# Antibody variants against GFA

The target was glutathione-dependent formaldehyde-activating protein (GFA).

Target sequence: MKTIHKGACLCGEIRFTVATPLGAGDVCHCVQCRKWTGHQFANTEVPRAALSIEGEQHLKWFHSSNKVRRGFCNHCGSSLFFDPIDTVKHQWIGIALGAFESPTHTKINLHIFTAEKGDYYEITDGAKQNDY

Starting heavy and light chains, each numbered sequentially: VH: EVQLEESGPELVRPGTSVKISCKASGYTFTKSYIGWVKQRPGHGFEWIGDISPGEGVTTNNEKFRGKAILTADTSSSTAYMQLSSLTSEDSAVYFCARLGYLDFFVDYWGQGTSVTVSS VL: DIVLTQAAFSNPVTLGASASISCRSSKSLVRPGVPTSLYWYLQKPGQSPQLLIYQVSNRFSGAPDRFSGSGSGTDFTLRISRVEAEDVGVYYCAQDLDDIWTFGGGTKLEIK

Modelled complex:
């Protein structure tokens, strides 16, 4: 199965490819993710070796902790990457599902941090929910 | 519910080894680290090290190099710590703990495993 | 290693009063552009620790709003307003600035 998935930020200055089928998506409802993206953060984790980025000079990083940085476009603000800093321990990077071009051939199958979910919406897709 | 269930108390002889288990549930085991912490009366908590279960990569406190070996079995969602060459200084309560999924800070702890080393 | 220093006991407090618990670091925990990784845990008698505060001042999910954290650099404080009987236990600060976790010696909250 040959699979290349493509995506970009809103303004197109950051473009990326993922050279592997996409795993299932999960949605984080924590306060940090909601403040960062303006809503729940739907993402998929991909192997670092499968990800190629063009326009990386436009990519800016916010270190949300000693262990995680969050990548976004310095021009349009698109939230793109959830990136553990220790790349030896974490061979994956999280990518916003909304930044991929269709078709993704994946679906959301998990919600996490639902104990911190905003009060203004319901989760209705029937996927598994973890409080944390 | 995030839960970490540790194996039961151990009474062991000096110079032997012991292996403590920590079974995780309520989250995706391979997405978080499992850390290990030692608590002795009057000494507070000491960090031993942690493991990334999916990758098998460990980080150890230098003070525990050669003392503690961390492993994980993803098929059973269980982390292990083996303590070797036991002395009375190893008598303690040992906790496993989850390093939180998003920011990798310790958010949930096991119930603790008491290890007593006596001759 | 970064040493976190706490007094072994808080000043005894009456139920409903405020309590403050201090933590002093041997080295500044500031790293420019990064939130300070200072945590507070409560270990109730016979229980495992539970996370109350992360990154100095953020309450962890489920932590009561009467707990608040503050401080910077080397000096940090956990404040408990309206102390309740269930708040009895030992409070630990912790940090992981250099990927080596260290913990304070713990401060026992006493109610008189």

Every structure and binding outcome here was computed, not measured.

## Variant 1

With heavy valine 57 changed to lysine in CDR-H2, predicted affinity rose. Valine had rested against target Lys89, whereas lysine only grazed target Val88, which hardly explained the gain. Packing appeared elsewhere, including heavy Val2 against target Tyr132. This variant became the incumbent.

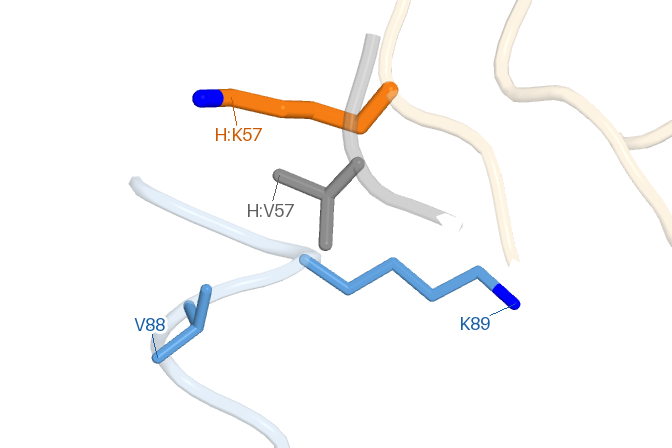
Heavy valine 57 to lysine near target Val88 and Lys89, with the old side chain gray, the new one orange and target residues blue. Throughout, dashed lines are the polar contacts of just the one model drawn; the text counts only contacts that most of the models share.

## Variant 2

Under heavy lysine 31 to histidine (CDR-H1) and light proline 35 to valine (CDR-L1), predicted binding was worse. Histidine lost lysine's salt bridges to target Asp26 and Glu45. Valine traded proline's packing on target Ser64 and Ser65 for Gln32 packing and a backbone hydrogen bond with Ser64. The binder also shifted, and neither edit was kept.

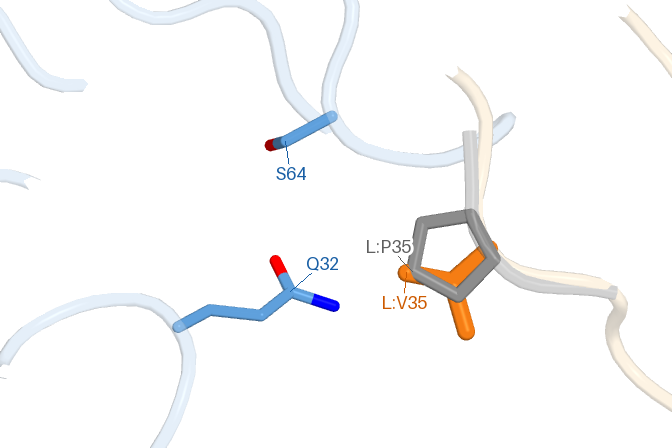
Light proline 35 to valine near target Gln32 and Ser64, with the old binder overlaid on the new pose.

## Variant 3

Heavy tyrosine 27 to phenylalanine plus heavy tyrosine 33 to aspartate, both in CDR-H1, gave far tighter predicted binding than the incumbent. Heavy position 27 skimmed target Asn130 either way. Aspartate replaced ring packing on target Lys89 and His90 with a salt bridge to Lys89, still hydrogen bonding to His90. Charge pairing was the likelier cause, though untested alone. Both edits were carried forward.

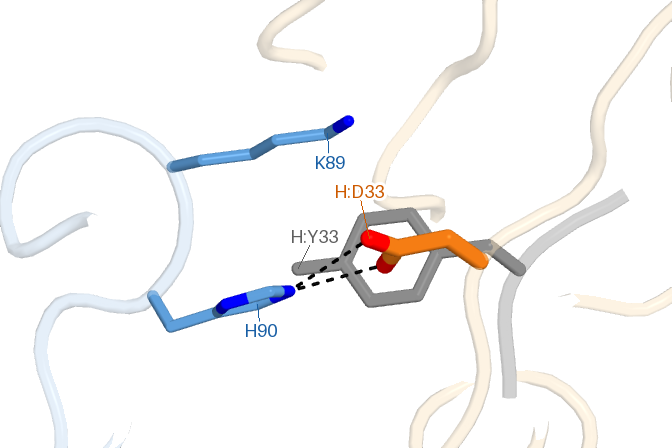
Heavy tyrosine 33 to aspartate beside target Lys89 and His90.

## Variant 4

What light proline 35 to glutamate did was sharply reduce predicted binding. Glutamate hydrogen bonded to target Gln32, but proline's serine packing disappeared, the pose moved, and heavy Asp33 lost its bond to target His90. Proline's rigidity may have held the loop in a favorable shape. The incumbent stayed.

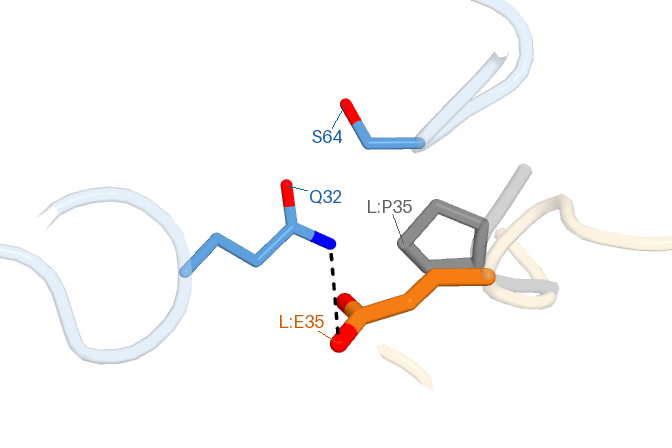
Light proline 35 to glutamate near target Gln32 and Ser64, with the old binder superimposed on the new pose.

## Variant 5

With light glycine 33 and light serine 37 each changed to aspartate in CDR-L1, predicted affinity fell steeply. Light position 33 remained marginal to target His63. Light Asp37 engaged target Asn66 more extensively than serine had, but heavy Ser52 and Asp103 lost hydrogen bonds to the target. Burying new charge or losing glycine's flexibility may have been costly. Both edits were dropped.

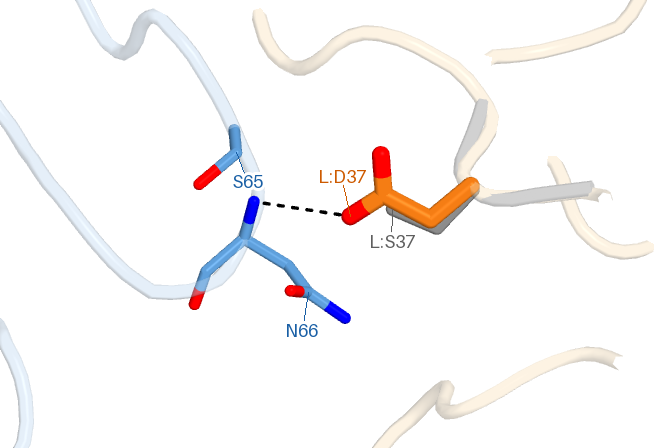
Light serine 37 to aspartate beside target Ser65 and Asn66.

## Variant 6

Under heavy lysine 31 to arginine and heavy leucine 102 to glutamine (CDR-H3), predicted binding was better. Arginine preserved the salt bridges to target Asp26 and Glu45. Leucine had touched target Cys30, Gln32 and Phe113; glutamine lay against Cys28, Cys30, Phe82 and Phe113 and hydrogen bonded to Arg70. Its amide plausibly suited a greasy pocket with a polar partner nearby. This pair joined the incumbent.

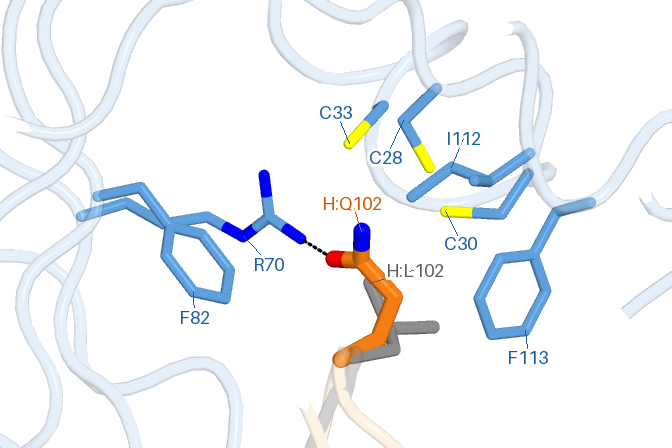
Heavy leucine 102 to glutamine among target Cys28, Cys30, Arg70, Phe82 and Phe113.

## Variant 7

The variant with heavy phenylalanine 27 to leucine and heavy tyrosine 101 to isoleucine (CDR-H3) was predicted to bind more weakly than the incumbent. Heavy position 27 stayed peripheral. Tyrosine had hydrogen bonded to target Glu45 and packed against Phe82, Trp92 and Ile112. Isoleucine, shorter and lacking a hydroxyl, reached only Ile112, probably explaining the loss. Neither edit was retained.

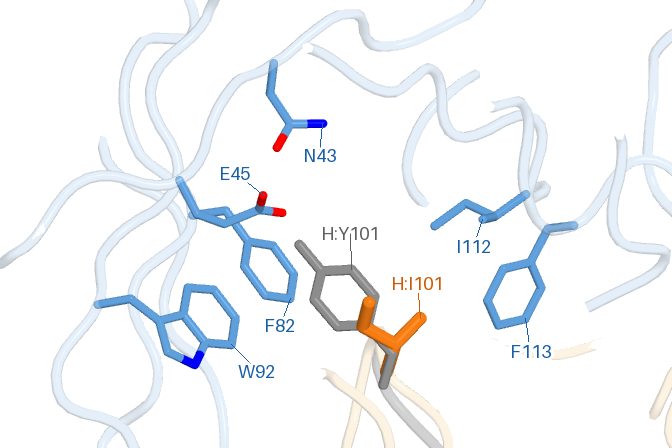
Heavy tyrosine 101 to isoleucine near target Glu45, Phe82, Trp92 and Ile112.

## Variant 8

Changing heavy threonine 59 to serine (CDR-H2) and heavy phenylalanine 104 to methionine (CDR-H3) reduced predicted binding. Serine lost threonine's hydrogen bond to target Lys89. Methionine kept the ring's contacts with target Lys67, Val68, Pro84 and His90 and added Trp92. Either the missing bond or the floppier side chain could have been responsible. The incumbent stood.

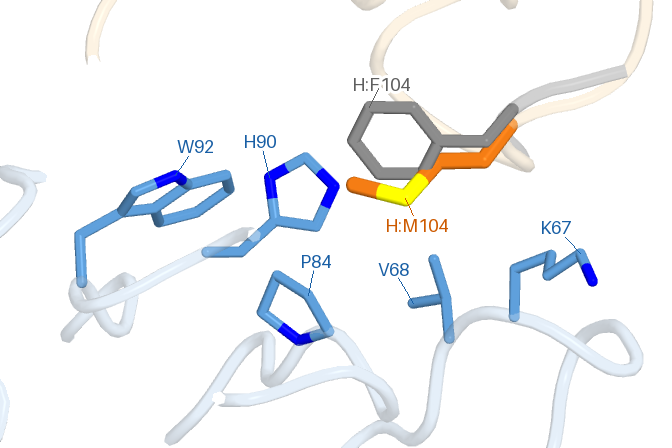
Heavy phenylalanine 104 to methionine among target Lys67, Val68, Pro84, His90 and Trp92.

## Variant 9

With heavy aspartate 33 changed to glutamine and heavy threonine 59 to tryptophan, predicted affinity fell. Neutral glutamine still bonded to target His90 but gave up the Lys89 salt bridge, while tryptophan lost threonine's hydrogen bond to the same lysine. Both edits thus stripped polar partners from that charge, and both were discarded.

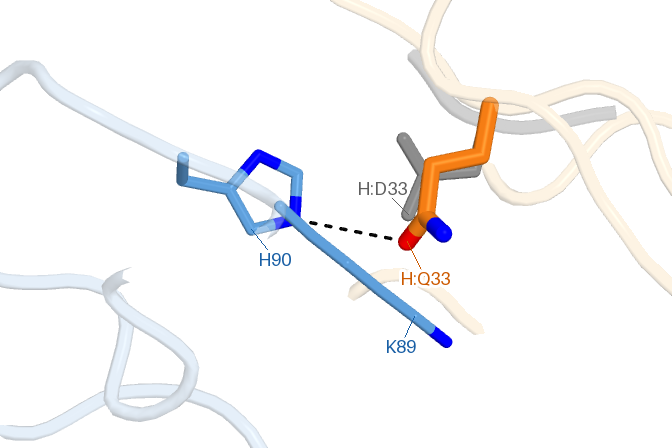
Heavy aspartate 33 to glutamine beside target Lys89 and His90.

## Variant 10

Under heavy arginine 98 to tryptophan and heavy tyrosine 101 to arginine, both in CDR-H3, predicted binding was far worse. Tryptophan packed against target Tyr132 in place of arginine's hydrogen bond to its backbone. Heavy Arg101 formed a salt bridge with target Glu45 and kept Trp92, but left Phe82 and Ile112. The new charge pair apparently could not offset these losses, and the incumbent remained.

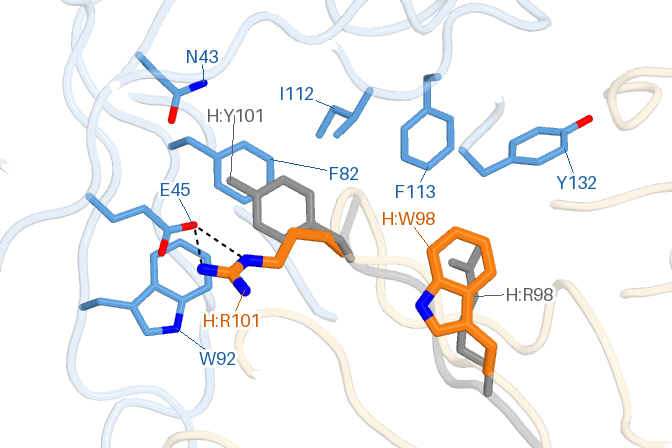
Heavy tyrosine 101 to arginine and heavy arginine 98 to tryptophan, with target Glu45, Phe82, Trp92, Ile112 and Tyr132.

## Variant 11

Against the incumbent, the heavy serine 52 to aspartate variant (CDR-H2) was predicted to bind far more weakly. Serine had hydrogen bonded to the backbone of target Lys89; aspartate merely pressed against Lys89 and His90. Heavy Glu55 and Lys57 lost contacts too. A carboxylate cannot donate a hydrogen bond as serine can, and it may have repelled nearby heavy Asp33 and Asp50. Serine stayed.

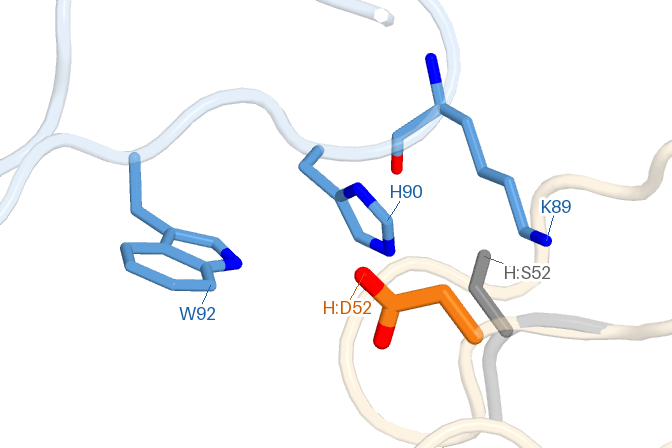
Heavy serine 52 to aspartate near target Lys89, His90 and Trp92.

## Variant 12

What heavy glutamine 102 to phenylalanine did was lower predicted binding. The ring touched only target Cys33, giving up glutamine's pocket contacts and its bond to Arg70. It was probably too bulky for a site that had accommodated leucine and glutamine. Glutamine was retained.

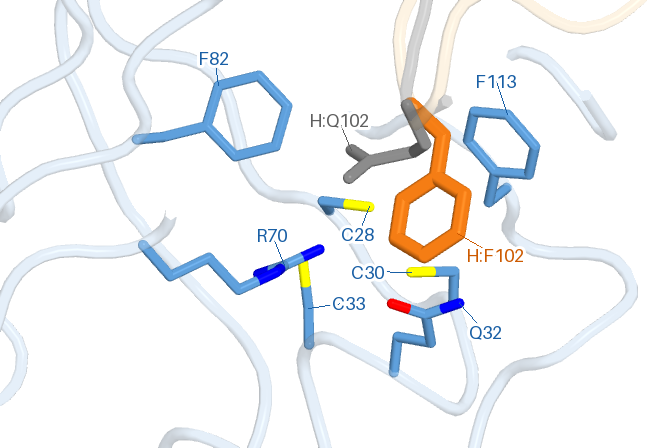
Heavy glutamine 102 to phenylalanine near target Cys28, Cys30, Cys33, Arg70, Phe82 and Phe113.

## Variant 13

With light proline 35 changed to tryptophan and light serine 61 to isoleucine (CDR-L2), predicted affinity dropped sharply. Tryptophan kept target Ser64 but, like valine and glutamate, exchanged Ser65 for Gln32. Isoleucine packed against target Ala115 and Tyr132 but lost serine's hydrogen bond to Tyr132. The edits' shares of the loss were unresolved, and neither was kept.

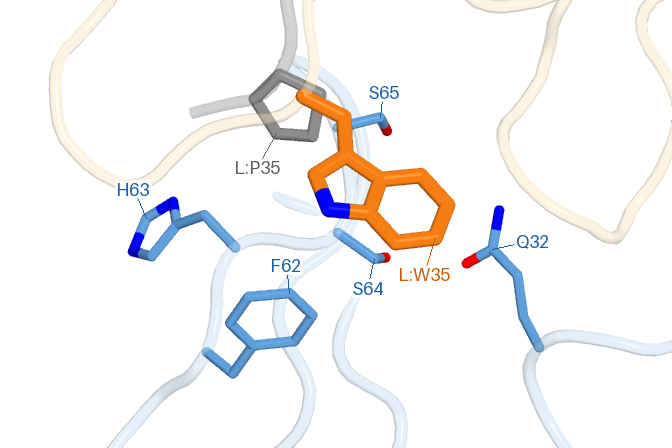
Light proline 35 to tryptophan near target Gln32, Ser64 and Ser65.

## Variant 14

Under heavy arginine 31 to lysine and light arginine 31 to lysine (CDR-L1), predicted binding was essentially unaffected. The heavy lysine maintained the salt bridges to target Asp26 and Glu45, while the light one lost only a faint touch on target Asn66. This suggested that heavy Gln102 had supplied most of variant 6's gain. The incumbent was unchanged.

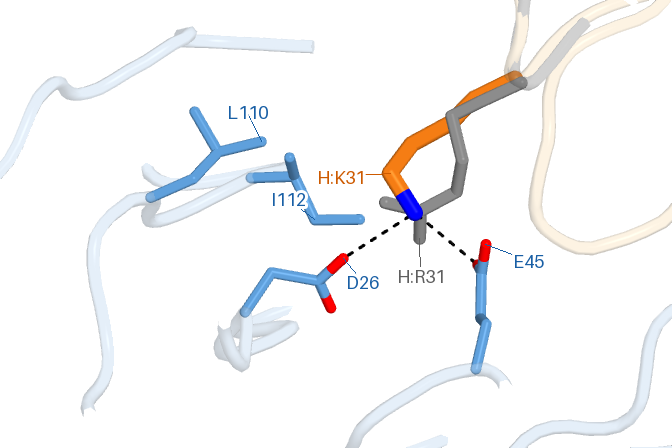
Heavy arginine 31 to lysine beside target Asp26 and Glu45.

## Variant 15

The variant with heavy arginine 31 to asparagine and heavy aspartate 103 to asparagine (CDR-H3) was predicted to bind about as well as the incumbent. Heavy Asn31 lost the salt bridges to target Asp26 and Glu45. Heavy Asn103 kept target Ser65, now bonding through its backbone, while heavy Gln102 took over the bond to target Gln32. Either the salt bridges mattered little or the second edit compensated. Neither edit was adopted.

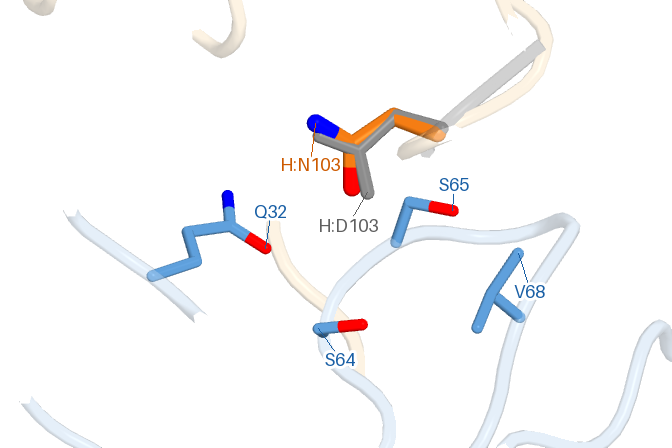
Heavy aspartate 103 to asparagine near target Gln32 and Ser65.

## The final design and what GFA favors

Variant 6 was best overall, with a confidently modelled interface and far better predicted binding than the start. Its edits, all in the heavy chain, were tyrosine 27 to phenylalanine, lysine 31 to arginine, tyrosine 33 to aspartate, valine 57 to lysine and leucine 102 to glutamine.

Final sequence: VH: EVQLEESGPELVRPGTSVKISCKASGFTFTRSDIGWVKQRPGHGFEWIGDISPGEGKTTNNEKFRGKAILTADTSSSTAYMQLSSLTSEDSAVYFCARLGYQDFFVDYWGQGTSVTVSS VL: DIVLTQAAFSNPVTLGASASISCRSSKSLVRPGVPTSLYWYLQKPGQSPQLLIYQVSNRFSGAPDRFSGSGSGTDFTLRISRVEAEDVGVYYCAQDLDDIWTFGGGTKLEIK

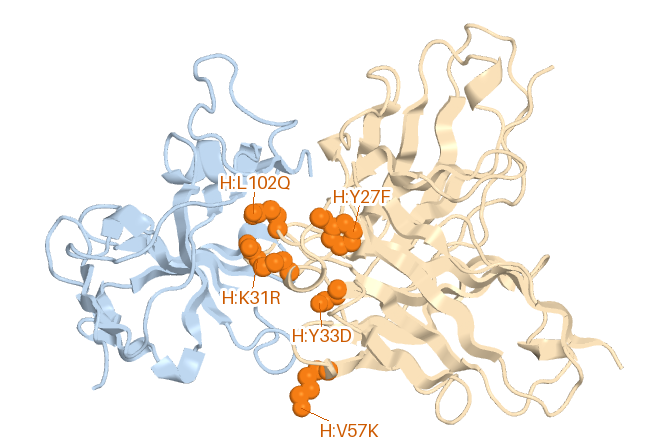
The final complex, with the target pale blue, the binder pale orange and side chains differing from the start as orange spheres.

The predictions favored polar partners around target Lys89: heavy Asp33 and Asp50 for salt bridges, and small hydroxyl groups at heavy Ser52 and Thr59. Lysine beat valine at nearby heavy position 57, for unclear reasons.

In CDR-H3, they favored Tyr101 spanning target Glu45 and its hydrophobic neighbors, slender Gln102 reaching target Arg70, and, less certainly, Phe104 against target Val68 and Pro84. Every variant replacing light Pro35, beside target Ser64 and Ser65, fared worse. Hydrogen bonds to target Tyr132 from heavy Arg98 and light Ser61 also seemed worth keeping, though neither was tested alone. Heavy position 31 appeared more tolerant.

The predictions argued against aspartate at heavy position 52, a bulky ring at heavy position 102, paired new acids in CDR-L1, and trading established hydrogen bonds for extra hydrophobic contact.